At the centre of this site on a phage protein sat a glycine in a strand, its backbone open to hydrogen bonding and flanked by hydrophobic side chains. An 83-residue helical minibinder was modelled against it. Every structure and outcome here was computed, so the binding described is a prediction and was never measured.

Target: MKRNRLSEVEKAVLATLKKGCANATTGGEIATITGYAPRLISSAISNLVIRHGVPIIGARVGIRNGYYIAETREELLEGLVSLKNQVKNEQKRLDVLMSIEDVTAYEKTLERG

Starting binder: MSSFLQNIFLNFVSALKHAESLEEVELIHQIMQEAVDELFDEEIEEAEENGFSEEEIQKIIDFFDSVFDQLDEAFDYRKEEFQ

Structure prediction before any mutation:
């Protein structure tokens, strides 16, 4: 069994991460739990991936970013595809809002100056 | 850099580190290029709708060109490990 020497920040951040997309931990939660600044957390996450080989996936949890540990290589690819699809979904949502122009309550809530 | 692009890079590096073949590296590269290209198209469209000047739009183009160059460098490095 190998001993893996992590920095104190890396240990603290890693301890906040869980396996699986349903268990993502947000950047805000990591900052609250660890007390570290966001820049140090970002650096630690990067080092966990690059130096230590931890398969961390970044994902959107609503309007926030979250992180979780992949259990399989398929999850890593799914993490990439999920972010690509999220871009398309945000574009679709904008198109819907812009197309409701003379027919619905949405136009009543948009003050046309 | 948007937090969305940062997540794309993180996921790319995670997937690339665990790729086991040149074929997987090529697939990861394609997925990442598609994701960044879709984000680029969205940013340009949004900038045009918000009345950005041609100079401001060119800055967006130059930024994304830099992103694509960095992606290509990362892929070239990883591909060499498989020869």
């Amino acid at each position: 069994m190998k001993r893996n020497r992590l920095s104190e920040v890396e240990k603290a951040v890693l301890a906040t991460l869980k396996k699986g997309c349903a268990n993502a931990t947000t950047g805000g939660e990591i900052a609250t739990i660890t007390g570290y600044a966001p820049r140090l957390i970002s650096s630690a996450i990067s080092n966990l991936v690059i130096r230590h080989g931890v398969p961390i996936i970044g994902a959107r949890v609503g309007i926030r970013n979250g992180y979780y540990i992949a259990e399989t290589r398929e999850e890593l690819l799914e993490g990439l595809v999920s972010l690509k699809n999220q871009v398309k979904n945000e574009q679709k949502r904008l198109d819907v809002l812009m197309s409701i122009e003379d027919v619905t309550a949405y136009e009543k809530t948009l003050e046309r100056g | 850099m948007s937090s969305f692009l940062q997540n794309i890079f993180l996921n790319f590096v995670s997937a690339l580190k665990h790729a086991e073949s040149l074929e997987e590296v090529e697939l990861i590269h394609q997925i990442m290029q598609e994701a960044v290209d879709e984000l680029f198209d969205e940013e340009i469209e949004e900038a045009e709708e918000n009345g950005f000047s041609e100079e401001e739009i060119q800055k967006i183009i130059d930024f994304f060109d830099s992103v694509f160059d960095q992606l290509d460098e990362a892929f070239d490095y990883r591909k060499e490990e498989f020869q």

The binder's first helix lay across that glycine, G58, and its second met the target helix running from R73 to K88. Each candidate was built on the best design so far, called the working design, and compared with it. All mutations were in the binder.

## Candidate 1

N11S+A35V scored level with the starting design, which stayed in place. Serine kept the asparagine's hydrogen bond to the backbone of target G58, but lost the one to G79 and the packing on L80 and L83. Valine rested against target K84, as alanine had.

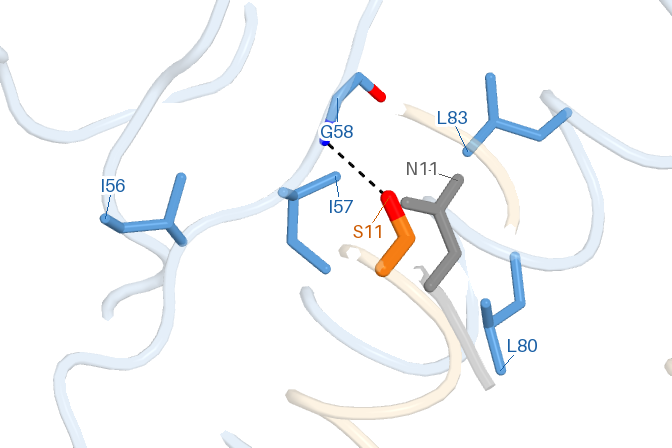
N11S near target I57, G58, L80 and L83, with the old side chain gray, the new one orange and target residues blue. Each close-up shows one of several predicted models, with close polar atoms joined by dashes; only those that persist from model to model count as bonds in the text.

## Candidate 2

L10F+L39I was expected to be a weaker binder, and no reliable pose emerged. L10 had nestled among target I45, V49 and Y67, while L39 only grazed V87. An aromatic ring may have crowded the first site, though the pair was not separated.

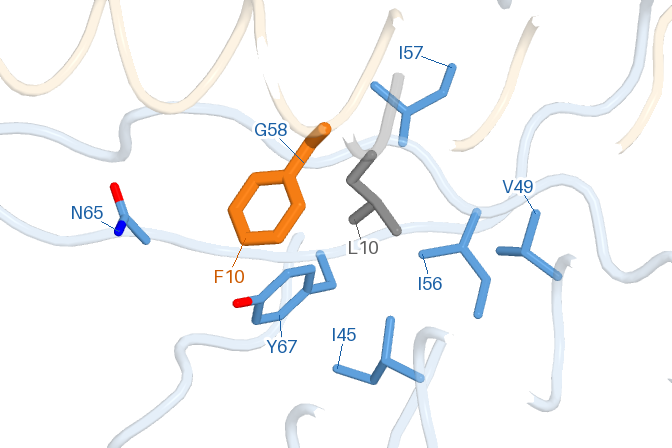
L10F laid onto the earlier pose, near target I45, V49 and Y67.

## Candidate 3

E34L+L39P also scored below the working design. The model could not place it with confidence. Leucine could not replace E34's salt bridge to target K84, and proline tends to disrupt helices, so either mutation could have been responsible.

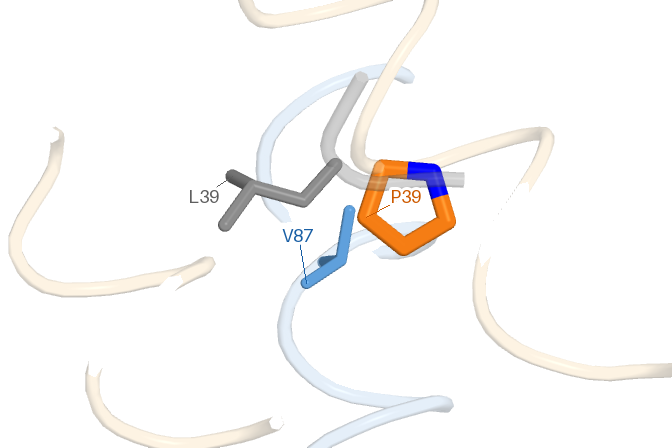
L39P laid onto the earlier pose, beside target V87.

## Candidate 4

For E34L+E38R the prediction was weaker binding, with an uncertain pose. The two glutamates had paired with target K84 and K88. Removing both and adding a positive charge probably suited this lysine-bearing face poorly.

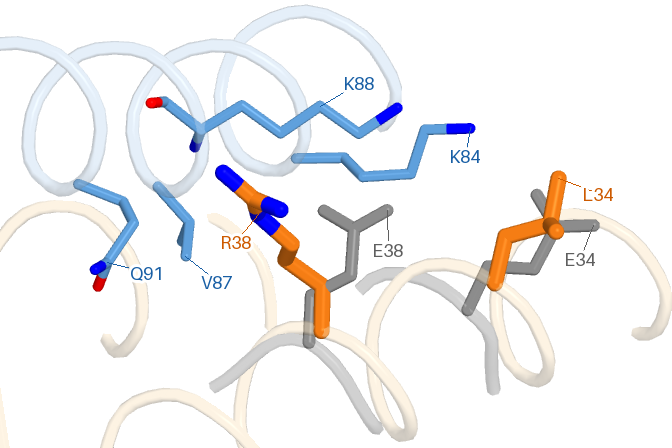
E34L+E38R laid onto the earlier pose, near target K84 and K88.

## Candidate 5

Q6F+E42L scored above the starting design and became the working design. Q6 had made no lasting contact, whereas phenylalanine packed against target S42 and Y67. The binder's L42 lay against target E90 and Q91, which its glutamate had only brushed, and the pose shifted. Added hydrophobic contact and one fewer acid near E90 could both have helped.

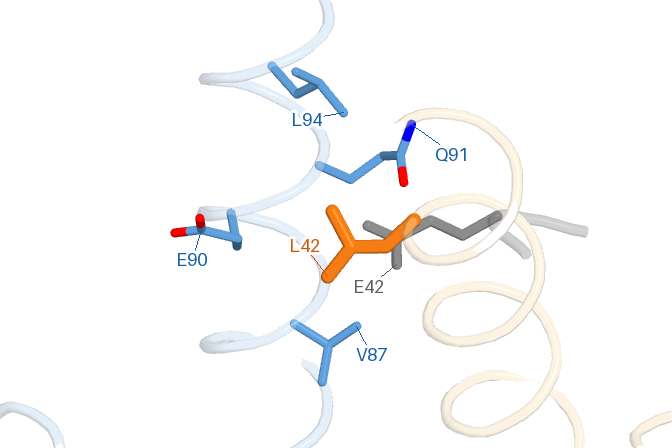
E42L with target V87, E90, Q91 and L94.

## Candidate 6

L10M, on its own, was expected to bind more weakly. Methionine kept leucine's contacts with target I45, V49 and Y67 and also reached I56, while the binder's N11 lost touch with target L80. Leucine's branched, less flexible shape may simply have fitted better.

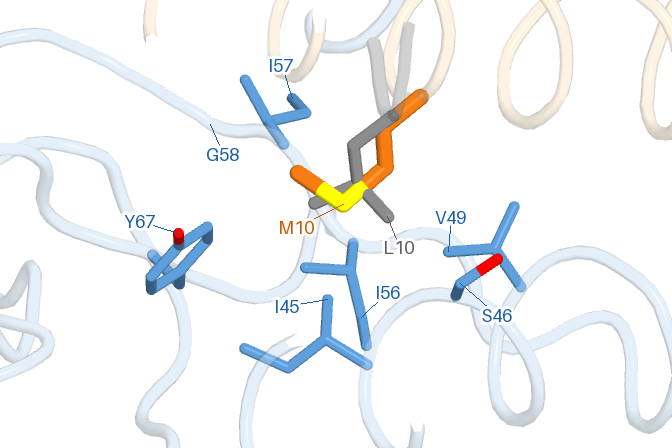
L10M among target I45, V49, I56 and Y67.

## Candidate 7

E34K+A35G came in below the working design. Both the salt bridge and the alanine's packing at target K84 disappeared. The binder shifted, gaining contacts through F9 and F12 but losing those of I28 and I31 with target L80 and V81. Charge reversal and a helix-loosening glycine were both plausible causes.

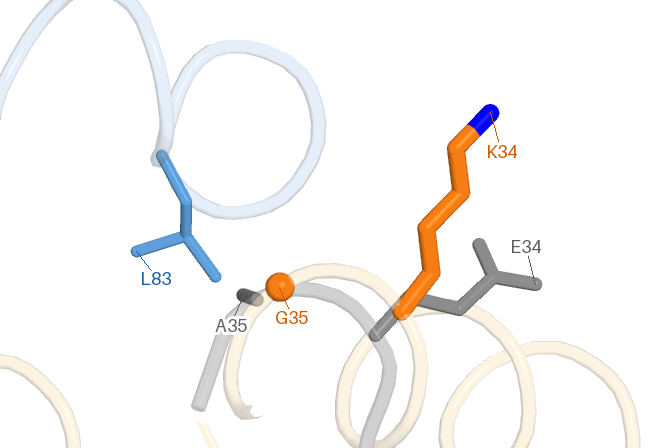
E34K+A35G with target L83, the old binder laid onto the new pose.

## Candidate 8

N7S+N11E was expected to be a far weaker binder and gave no dependable pose. Both asparagines had packed on target G58, with N7 hydrogen bonding to N65 and N11 to the G58 backbone. Burying a charge beside target I57 and L80 would probably be costly, and serine offered less surface at position 7.

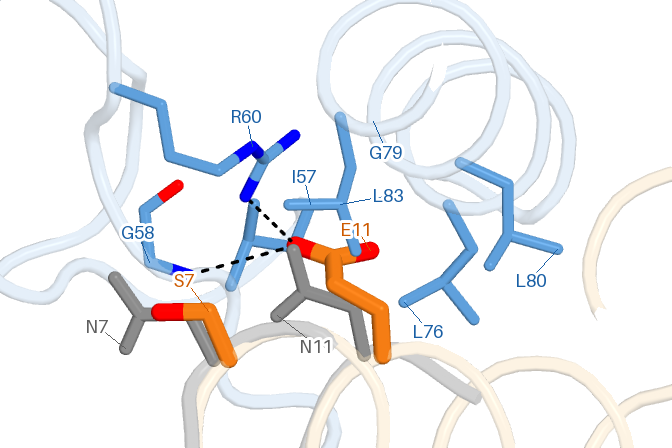
N7S+N11E near target I57, G58, L80 and L83.

## Candidate 9

S3A left the score essentially unchanged and was not kept. Serine and alanine alike only skimmed target R60 and N65, suggesting that the hydroxyl contributed little in this design.

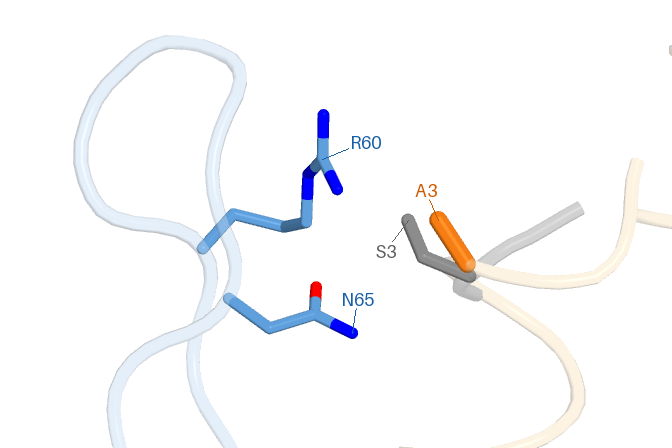
S3A beside target R60 and N65.

## Candidate 10

E20D+L39V scored about even with the working design, which stood. The shorter aspartate preserved the salt bridge to target R73, so either acid seemed able to serve. Valine made fuller contact with target V87 than leucine had, without a net gain.

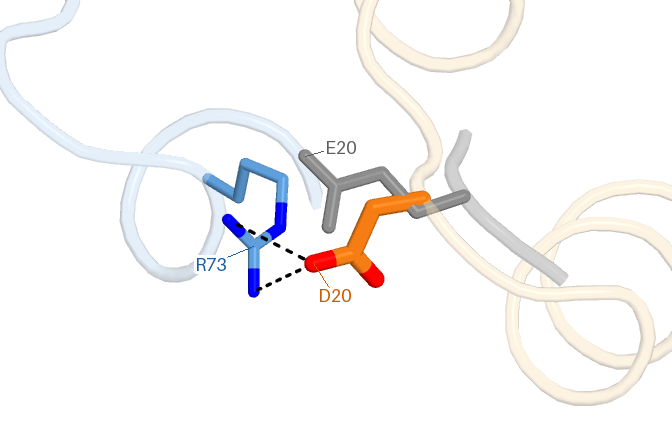
E20D beside target R73.

## Candidate 11

E20K+E34Y fell far below the working design, and its placement was unreliable. It removed the acids paired with target R73 and K84 and put a positive charge where one had faced the arginine. Lost charge pairing was a likely explanation.

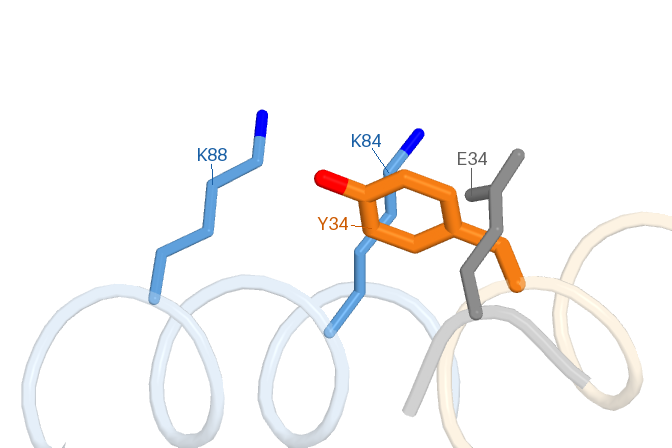
E34Y near target K84 and K88.

## Candidate 12

With S14R alone, a much weaker binder was expected. No convincing pose was found. Serine had tucked against target P55 and hydrogen bonded to the backbone of I56, a close approach that probably left no room for arginine.

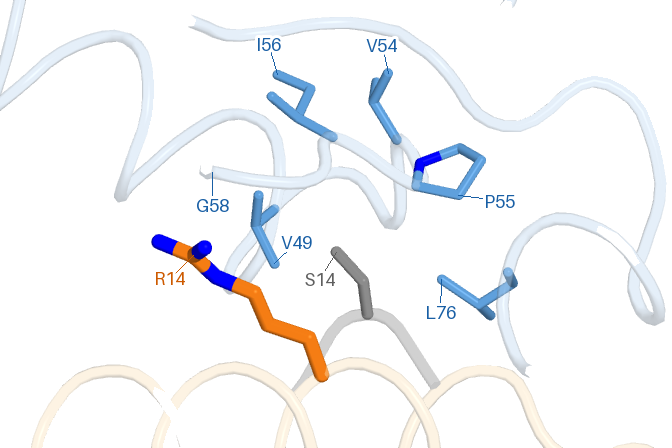
S14R near target V49, P55, I56 and L76.

## Candidate 13

N11H+K17M scored far below the working design and could not be docked confidently. N11 had bonded to the backbone of target G58, and K17 to that of I50. Histidine may have been too bulky, and methionine's side chain lacks a hydrogen bond donor, but their effects could not be told apart.

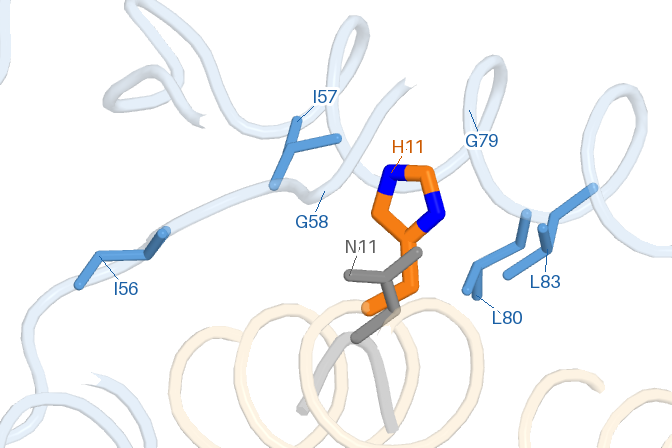
N11H near target I57, G58, L80 and L83.

## Candidate 14

N7L was expected to be a stronger binder and was carried forward. Leucine gave up the hydrogen bond to target N65, kept the packing on G58 and L83, and spread onto A59, R60, N65 and Y67. Covering this surface with a nonpolar side chain appeared to be worth more than the polar bond.

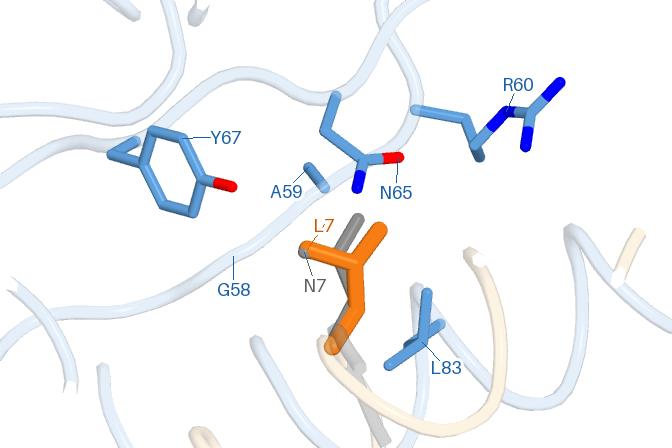
N7L against target G58, A59, R60, N65, Y67 and L83.

## Candidate 15

F6Y+L10A scored well below the new working design, a large drop with no trustworthy pose. F6 and L10 had both leaned on target Y67. Alanine probably left a gap beside target I45 and V49, and the effect of tyrosine's hydroxyl remained unknown.

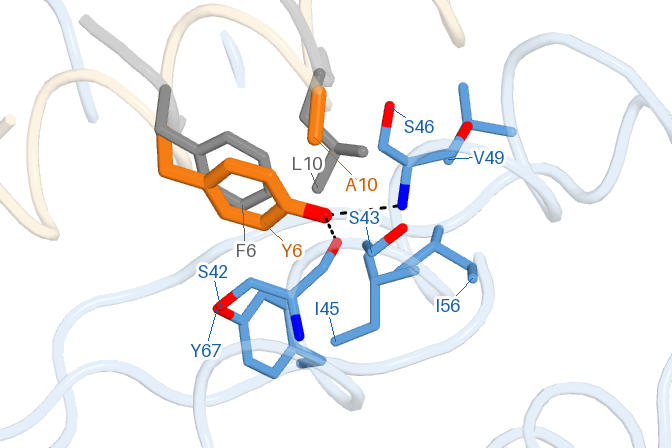
F6Y+L10A near target S42, I45, V49 and Y67.

## Candidate 16

Much weaker binding was also predicted for L10A+I28T, whose pose was unresolved. Besides shrinking L10, it put a polar group where I28 had packed on target L77 and L80. Two large losses sharing L10A pointed toward that mutation without isolating it.

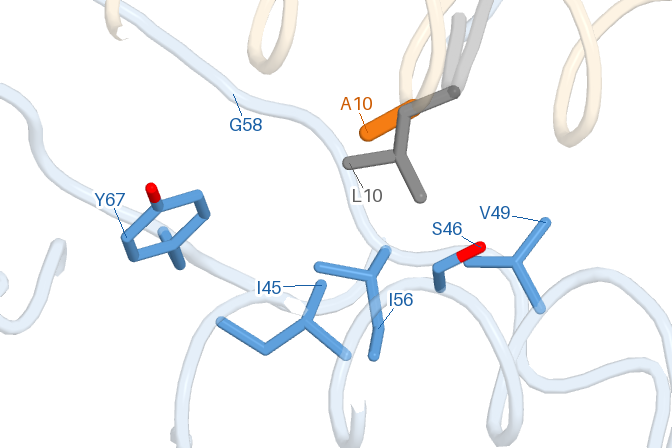
L10A near target I45, V49 and Y67.

## Candidate 17

A15T+L42R scored below the working design. Threonine exchanged alanine's contact with target L80 for L76 and L77, including a hydrogen bond to the L76 backbone. Arginine replaced leucine's packing on target E90 and Q91 with a bond to the E90 backbone. The new hydrogen bonds may not have repaid the lost nonpolar contact.

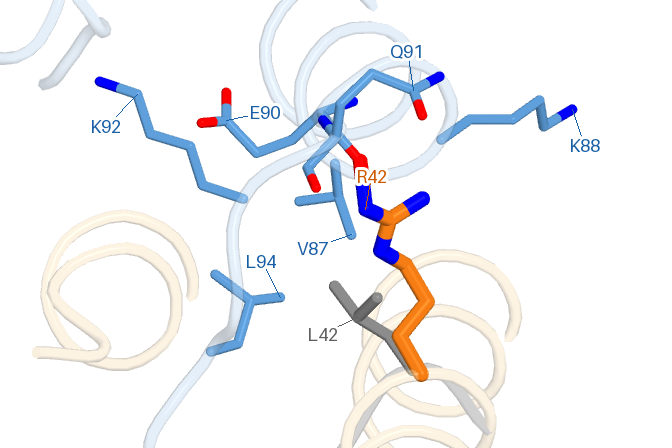
L42R near target E90, Q91 and L94, the old binder laid onto the new pose.

## Candidate 18

I8L+A74R scored above the working design and replaced it. Leucine packed on target L83 as isoleucine had, and R74, in the binder's third helix, just grazed target I50. Elsewhere, the binder's N11 regained target L83 while F4 lost it. These small changes did not clearly explain the gain.

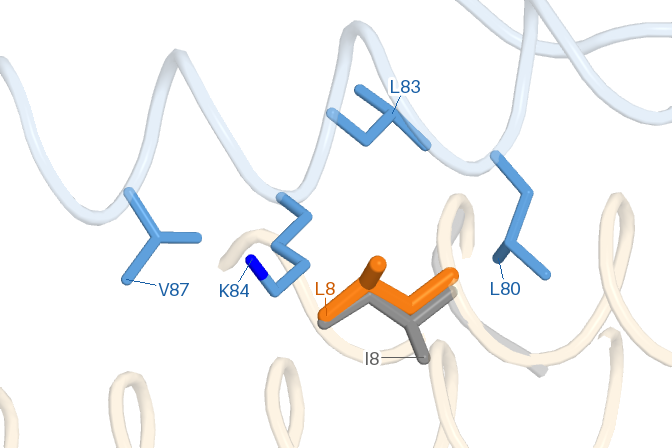
I8L near target L80, L83, K84 and V87.

## Candidate 19

F4L+N11T was expected to be a stronger binder, and both mutations were kept. Leucine retained phenylalanine's contacts with target R60 and V87 but not Q86 or E90. Threonine lost the bond to target G79, yet held the one to G58 and packed on I57, L80 and L83. Its hydroxyl and methyl group plausibly suited this mixed surface, though F4L may have shared the credit.

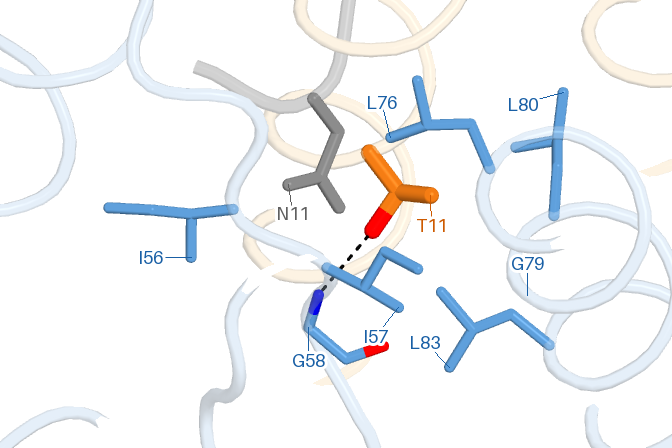
N11T near target I57, G58, L80 and L83.

## The best design

Candidate 19 was the best overall, carrying F4L+Q6F+N7L+I8L+N11T+E42L+A74R. It scored far above the starting design, and its interface was modelled with confidence.

Final binder: MSSLLFLLFLTFVSALKHAESLEEVELIHQIMQEAVDELFDLEIEEAEENGFSEEEIQKIIDFFDSVFDQLDERFDYRKEEFQ

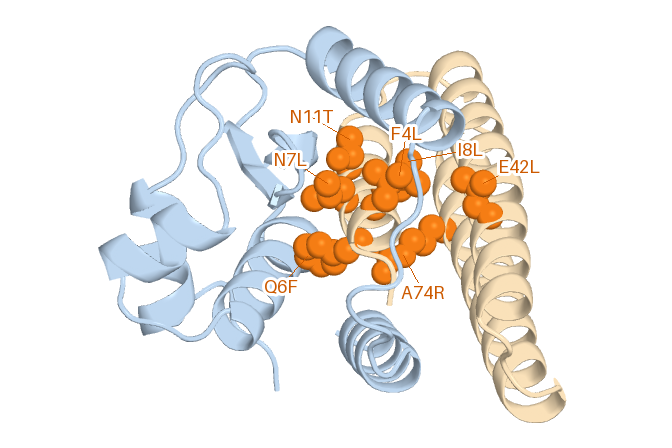
The final complex, target pale blue and binder pale orange, with side chains that differ from the start as orange spheres.

## What the predictions favored

The binder's first helix carried much of the interface. The predictions favored leucine at position 7, over target G58 and Y67, and at position 10, against target I45 and V49. Methionine at 10 scored lower, as did pairs containing phenylalanine or alanine there. F6, L4 and L8 extended the hydrophobic face, although each arrived with a second mutation.

Positions 11 and 14 appeared to need compact polar side chains that could bond to the target's strand backbone at G58 and I56. Threonine, asparagine and serine were all accommodated at 11, and serine stayed at 14. Arginine at 14 scored far lower, as did pairs with glutamate or histidine at 11.

Beyond that helix, the favored designs kept acids at binder positions 20 and 34, facing target R73 and K84, with I31 and L42 supplying nonpolar contact. Every candidate that replaced E34 scored lower, though none changed it alone. The predictions argued against bulk or charge beside the strand, gaps in the hydrophobic patch, and positive charges opposite the target's basic residues.